A binder for this site has to satisfy charged and nonpolar groups lying side by side. The target, a CoA-binding domain-containing protein from Desulfobotulus, presents helices that mix lysine and arginine with alanine, methionine and tyrosine, bordered by acidic residues. The binder is a nanobody, numbered sequentially along its chain. All structures and outcomes here come from computed predictions of the interface, not from measurements.

Target: MGKGRILKSDGDIQLALKNAKTIAVLGMSPKEERDSNRVGKYMMAAGYDLIPVNPAKGEILGLAVQEKIEDLEPGSVDILDVFRKSEDVAGHVDGAIALKPKLVWMQLGVENMEAAERLMEAGIDVIMDKCIKVEHARLVV

Starting nanobody: QVQLQESGGGLVQAGGSLRLSCAASGSIFKNYIAGWYRQAPGKQREFVAISGKGRLLYAGSVKGRFTISRDNAKNTVYLQMNSLEPEDTAVYYCNVFNVRNDYWGQGTQVTVSA

In silico complex, binder last:
């Protein structure tokens, strides 16, 4: 069982985006003006199966909201897309490891090296401080 | 810049149908994704439908009754609304977006009477 890596090259990021089908968005807002909603809206429209994760109940963009990542079926998510403050990421690492995504993507302005190291030790690849929407538009479209 | 012109709203009795149109200026279909939102009085604007790249998505409340479509030659997005209910009463907004831009129309009123 190999350790995960921080993906930095355009080729690695492109391949991760092209191979993914399901994205869980931790911290997705129902408010259309928030970045987590705008990014989720783009990725859903680009063809990904999106799972909004937010303590609030209901639906976002026609999709049922899951309260927390611990409620998701392990192995069901290719990318865990994180909209949390850098200092709050550590609180989600155990749940992320249990979920077993191929990649944890920390959004633009979100960077936590200690969390990244724990994820990589568990075999999970990591991207930090990048907007998944911007990288998809640049590398896949 | 993309400019959006909505049309097709109006008053209709419950069970009826309407087709909304959103004509867009410029070349929108290579780089933009289109959708519809609505806002009832005193409520937040809510998602209705998105026409993406090979994917159509609908709010649970409208699935099976509404159909989004697009005509690339006319730079126009449509919302066919069937089996209308009074709770569908709202201002309907066309939305066109890409990675950099997010454009909204002025809205068109749909009123469904009992």
């Amino acid at each position: 069982m190999g350790k995960g890596r921080i993906l930095k090259s355009d080729g690695d990021i492109q391949l991760a985006l092209k191979n993914a089908k399901t994205i869980a968005v931790l911290g997705m807002s129902p408010k259309e003006e928030r970045d987590s909603n705008r990014v989720g809206k783009y990725m859903m429209a680009a063809g990904y199966d999106l799972i909004p994760v937010n303590p609030a109940k209901g639906e976002i963009l026609g999709l049922a909201v899951q309260e927390k990542i611990e409620d998701l079926e392990p192995g069901s998510v290719d990318i865990l897309d994180v909209f949390r403050k850098s200092e709050d990421v550590a609180g989600h690492v155990d749940g992320a490891i249990a979920l077993k995504p191929k990649l944890v993507w920390m959004q633009l302005g979100v960077e936590n090296m200690e969390a990244a190291e724990r994820l990589m030790e568990a075999g999970i690849d990591v991207i930090m401080d990048k907007c998944i929407k911007v990288e998809h538009a640049r590398l896949v479209v | 810049q993309v400019q959006l012109q909505e049309s097709g709203g109006g008053l209709v009795q419950a069970g009826g149908s309407l087709r909304l149109s959103c004509a867009a200026s410029g070349s929108i279909f290579k780089n933009y994704i289109a959708g519809w939102y609505r806002q009832a009085p005193g409520k937040q604007r809510e998602f209705v439908a998105i026409s993406g790249k090979g994917r159509l998505l609908y709010a649970g409340s409208v699935k099976g009754r509404f159909t989004i479509s697009r005509d690339n030659a006319k730079n126009t997005v449509y919302l066919q609304m069937n089996s209308l209910e009074p709770e569908d009463t709202a201002v309907y907004y066309c939305n066109v977006f890409n990675v950099r831009n997010d454009y909204w129309g002025q809205g068109t009123q749909v009123t469904v009477s009992a």

At the start, the binder's CDR2 loop lies along target residues Lys41 to Asp49, while CDR3 meets the Arg38 to Tyr42 stretch and the helix bearing Lys133, Val134 and Ala137. Each round mutates the best design so far.

## Round 1: binder Tyr58

Tyrosine 58 to threonine alters a CDR2 residue that only grazes target Gly62. The variant is predicted to be inconsequential and is set aside. Threonine makes the same marginal contact, suggesting that the ring contributes little.

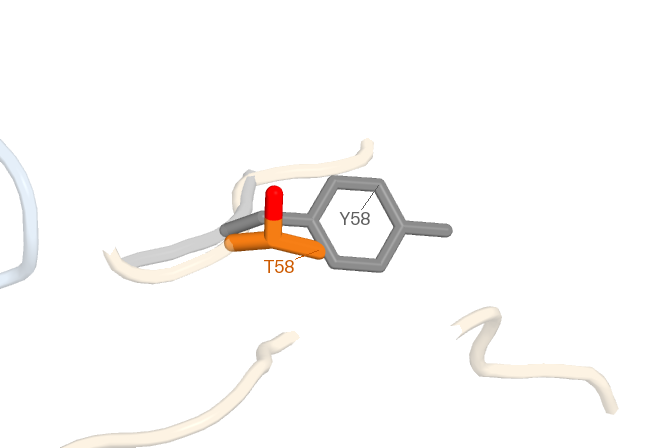
Tyrosine 58 to threonine, with no target residue near enough to draw; close-ups show old side chains in gray, new ones in orange and target residues in blue. Only one of the repeated predictions is pictured each time, with dashes for its possible hydrogen bonds; the text follows the consensus of the predictions, so the two can differ.

## Round 2: binder Ile33 and Asn95

Isoleucine 33 to valine, in CDR1, accompanies asparagine 95 to tyrosine, in CDR3. The isoleucine rests on target Ala45, and the asparagine hydrogen-bonds to target Lys41. In the model, the variant performs worse than the best design so far and is dropped.

Val33 still meets Ala45, but Tyr95 lies against Lys41 without a hydrogen bond. The binder shifts, gaining some packing but losing contact with target Met44 and a backbone bond to target Lys133. Neither mutation can be singled out.

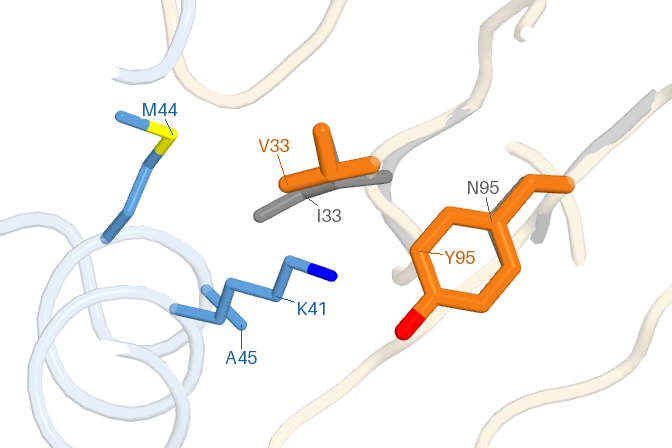
Isoleucine 33 to valine and asparagine 95 to tyrosine near target Lys41, Met44 and Ala45, with the old binder laid onto the new pose.

## Round 3: binder Leu57

Leucine 57 to tyrosine changes a CDR2 side chain resting against target Met44. The mutation raises predicted affinity greatly and is carried forward.

Tyrosine keeps that packing and adds a hydrogen bond to the Met44 backbone. Binder Tyr37 also gains a hydrogen bond to target Lys41, while binder Arg55 loses one to target Tyr48. The likely advantage is that tyrosine serves both the nonpolar side chain and the polar backbone of one methionine.

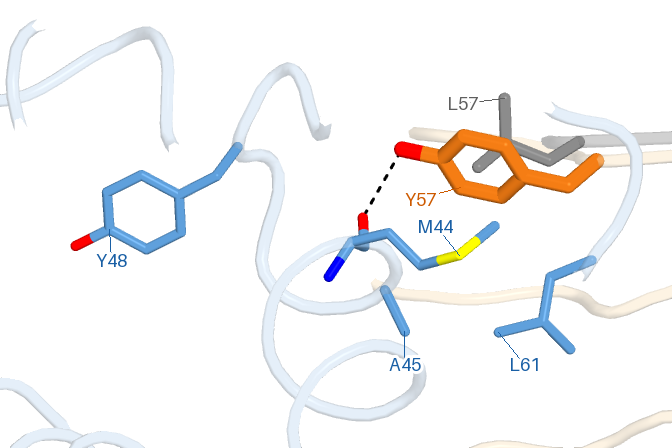
Leucine 57 to tyrosine beside target Met44, Ala45, Tyr48 and Leu61.

## Round 4: binder Val99

Valine 99 to arginine replaces a CDR3 residue that nestles against target Lys133, Val134 and Ala137 and hydrogen-bonds to Lys133 through its backbone. For this binder, the mutation is expected to hinder binding severely, and it is discarded.

The backbone bond survives, but only Ala137 remains as a packing partner. A long, positive side chain probably suits this spot beside a lysine poorly.

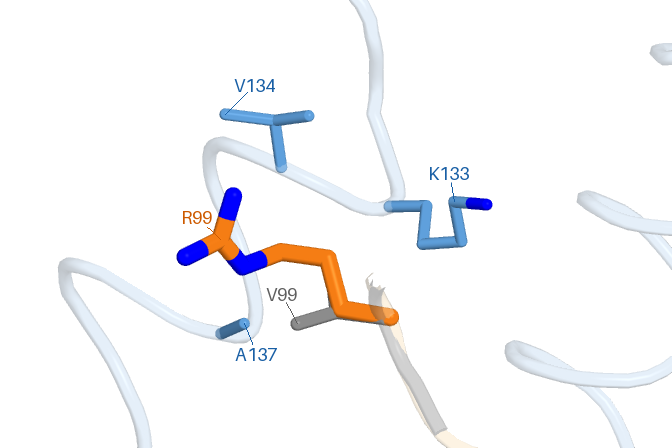
Valine 99 to arginine beside target Lys133, Val134 and Ala137.

## Round 5: binder Gly52 and Val99

Glycine 52 to methionine, in CDR2, is paired with valine 99 to phenylalanine. The glycine just brushes target Ala45, and the valine sits against the target's Lys133 helix. Predicted binding trails that of the best design so far, so neither is kept.

Met52 reaches Ala45, while Phe99 trades the helix for target Tyr42. Hydrogen bonds to target Lys41, Met44 and Ala45 disappear. Added bulk at either position may be responsible.

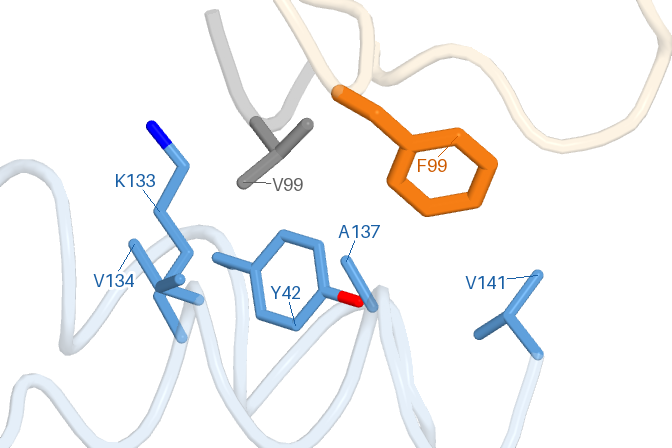
Valine 99 to phenylalanine with target Tyr42, Lys133, Val134 and Ala137.

## Round 6: binder Phe97 and Asp102

Phenylalanine 97 to arginine and aspartate 102 to serine both alter CDR3. The ring lies against target Lys41, and the aspartate forms a salt bridge with target Arg38. The variant is computed to be strongly detrimental and is dropped.

It cannot be placed reliably on the target, so its contacts are unknown. Adding a positive charge and removing a negative one plausibly disfavors this basic patch.

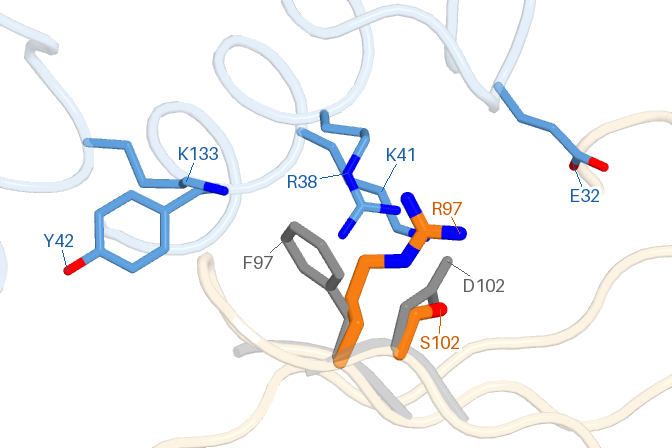
Phenylalanine 97 to arginine and aspartate 102 to serine, laid onto the earlier pose near target Arg38, Lys41 and Tyr42.

## Round 7: binder Asn95

Asparagine 95 to tyrosine, now alone, replaces a hydrogen-bond partner of target Lys41. Against the target, the variant is predicted to perform far worse than the best design so far, and the asparagine stays. Tyrosine both bonds to Lys41 and leans against it, so the contacts do not explain the loss.

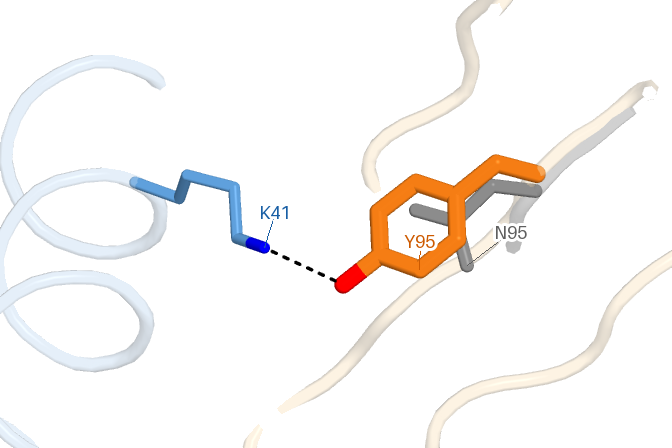
Asparagine 95 to tyrosine beside target Lys41.

## Round 8: binder Asp102

Aspartate 102 to tyrosine changes the residue that touches and pairs in charge with target Arg38. The mutation lowers predicted affinity sharply and is not retained.

Tyrosine still contacts Arg38 and hydrogen-bonds to its backbone, but forms no salt bridge. A bulky neutral ring may be a poor substitute for a small acid near so much positive charge.

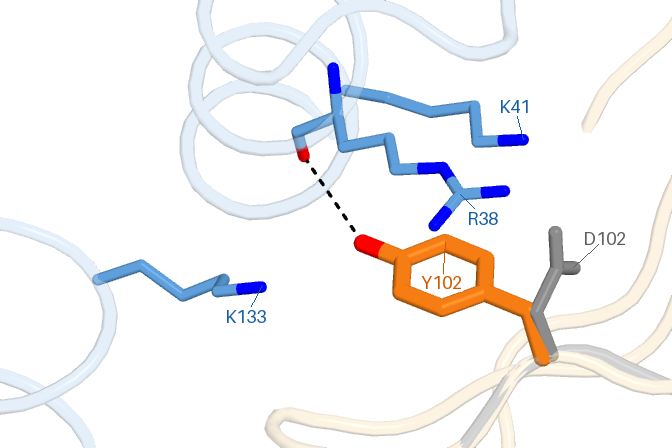
Aspartate 102 to tyrosine near target Arg38, Lys41 and Lys133.

## Round 9: binder Gly52

Glycine 52 to glutamate adds a side chain where the binder skims target Ala45. The mutation is modelled to hinder binding greatly and is discarded.

No dependable binding arrangement emerges. In the earlier pose this position faces the uncharged end of a target helix, where a carboxylate would probably lack room or a partner.

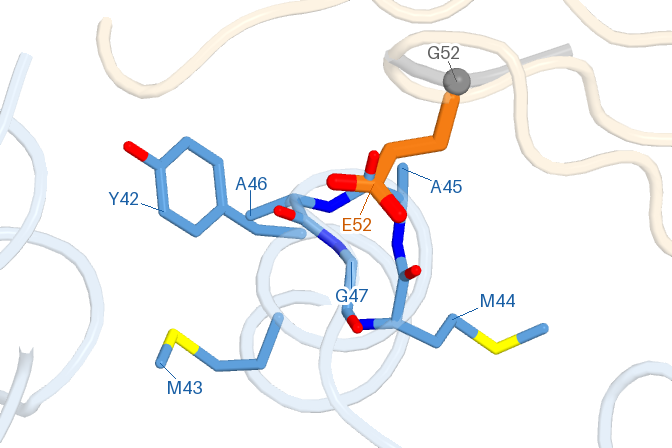
Glycine 52 to glutamate, laid onto the earlier pose near target Met44, Ala45, Ala46 and Gly47.

## Round 10: binder Ala59

Alanine 59 to methionine enlarges a CDR2 residue in faint contact with target Glu59 and Gly62. Computed binding resembles that of the best design so far, which stands.

Methionine engages them no more closely, suggesting a tolerant edge position. Binder Val99 loses contact with target Val134 at no evident cost.

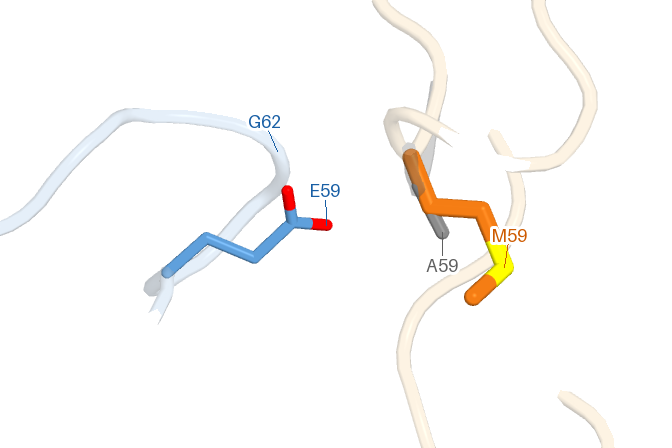
Alanine 59 to methionine near target Glu59 and Gly62.

## Round 11: binder Arg100

Arginine 100 to tyrosine alters a CDR3 residue with no consistent target contact. The variant is predicted to be beneficial and becomes the best design so far.

Tyrosine only grazes target Val134, so new contacts hardly explain the gain; removing positive charge near a basic surface may help. Binder Asp102 loses its salt bridge to target Arg38, which suggests that the bridge alone does not explain round 8.

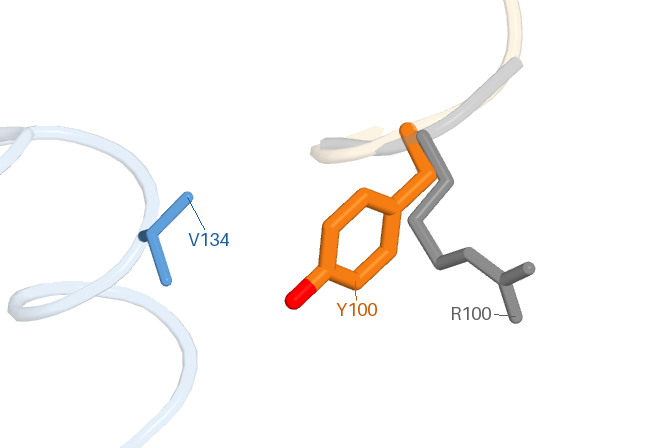
Arginine 100 to tyrosine near target Val134.

## Round 12: binder Ile33 and Val99

Isoleucine 33 to phenylalanine comes with valine 99 to alanine. The isoleucine touches target Ala45, and the valine touches target Lys133, Val134 and Ala137. In the model, the variant performs better than the best design so far, and both mutations are carried forward.

Phe33 spreads across target Tyr42, Ala45 and Ala46. Ala99 keeps the backbone bond and fits against Tyr42 and Lys133, while binder Tyr100 now reaches Ala137. The larger ring and smaller side chain may complement each other around Tyr42, but their contributions cannot be separated.

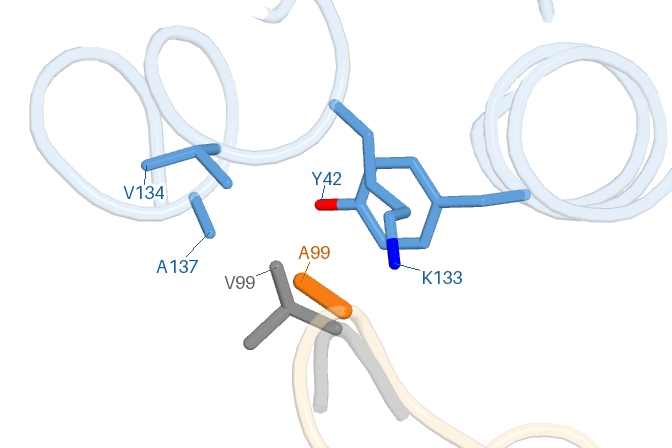
Valine 99 to alanine with target Tyr42, Lys133, Val134 and Ala137.

## Round 13: binder Asn95

Asparagine 95 to glutamate places an acid at the residue that hydrogen-bonds to target Lys41. The mutation leaves predicted affinity essentially unchanged and is not adopted.

A salt bridge to Lys41 forms, while binder Tyr37 stops packing against that lysine. This loss, or the cost of stripping water from the charges, may offset the bridge.

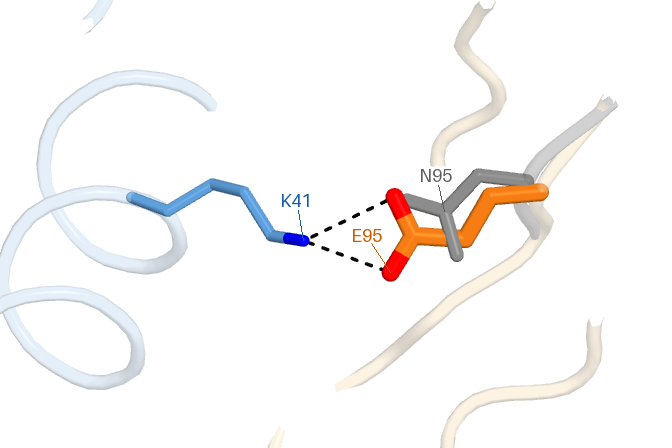
Asparagine 95 to glutamate beside target Lys41.

## Round 14: binder Phe33 and Lys53

Phenylalanine 33 to valine is combined with lysine 53 to glycine, in CDR2. The ring covers target Tyr42, Ala45 and Ala46, while the lysine touches Ala46 and shares a backbone hydrogen bond with Ala45. The pair is expected to hinder binding and is dropped.

Val33 reaches only Ala45, and Gly53 keeps only the backbone bond. Binder Tyr37 and Ile50 lose their packing against target Lys41, though contacts appear at target Glu32 and Gly47. Thinner coverage of the helix is the likely cause, with either mutation potentially responsible.

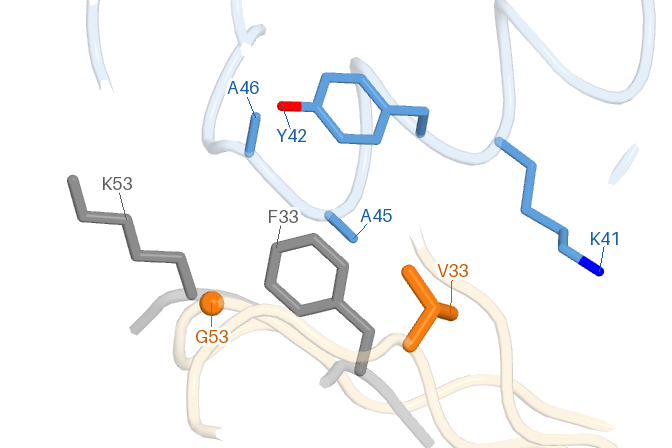
Phenylalanine 33 to valine and lysine 53 to glycine near target Lys41, Tyr42, Ala45 and Ala46.

## Round 15: binder Asn95

Asparagine 95 to tyrosine again replaces the hydrogen-bond partner of target Lys41, now alongside binder Phe33, Ala99 and Tyr100. Predicted binding is similar to that of the best design so far, which is retained.

Tyr95 bonds to and rests against Lys41, while binder Tyr37 loses both interactions, apparently an even exchange. The contrast with round 7 suggests that this mutation's effect depends on the surrounding sequence.

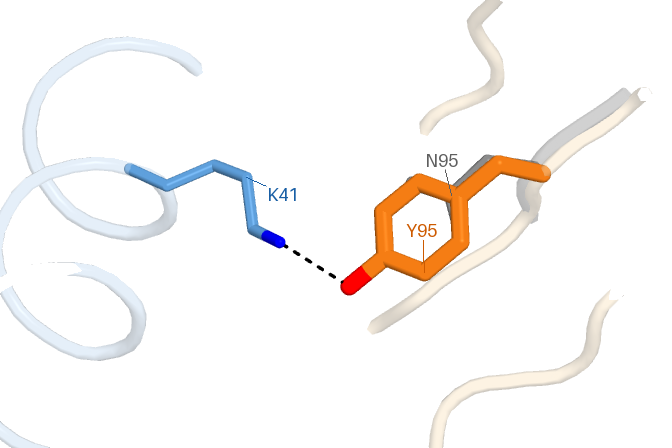
Asparagine 95 to tyrosine in the updated binder, beside target Lys41.

## What the target favors

The best design overall comes from round 12 and carries Phe33, Tyr57, Ala99 and Tyr100. Its interface is modelled with confidence, and its predicted binding far surpasses that of the start.

Final nanobody: QVQLQESGGGLVQAGGSLRLSCAASGSIFKNYFAGWYRQAPGKQREFVAISGKGRLYYAGSVKGRFTISRDNAKNTVYLQMNSLEPEDTAVYYCNVFNAYNDYWGQGTQVTVSA

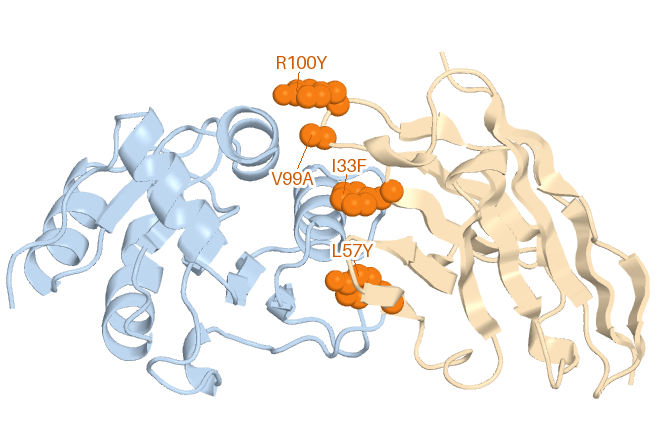
The final complex, with the target in pale blue, the binder in pale orange and side chains that differ from the start as orange spheres.

The predictions favor close coverage of the target helix from Lys41 to Ala46. Tyrosine at binder position 57, which packs and hydrogen-bonds at target Met44, gives the clearest gain. An aromatic residue at binder position 33 and a small one at 99 are favored as a pair, and tyrosine is preferred to arginine at 100. Target Lys41 is held by hydrogen bonds from binder Tyr37 and Asn95 and packing from Ile50 and Phe97; neither glutamate nor tyrosine improves on Asn95. Salt bridges from binder Arg45 to target Glu32 and binder Arg55 to target Asp49 persist, though untested.

Within the binder, the predictions argue against replacing Gly52 with a long side chain, putting bulk at 99, exchanging Asp102 for tyrosine, or making CDR3 more positive. Peripheral positions 58 and 59 tolerate the mutations tried, without predicted benefit.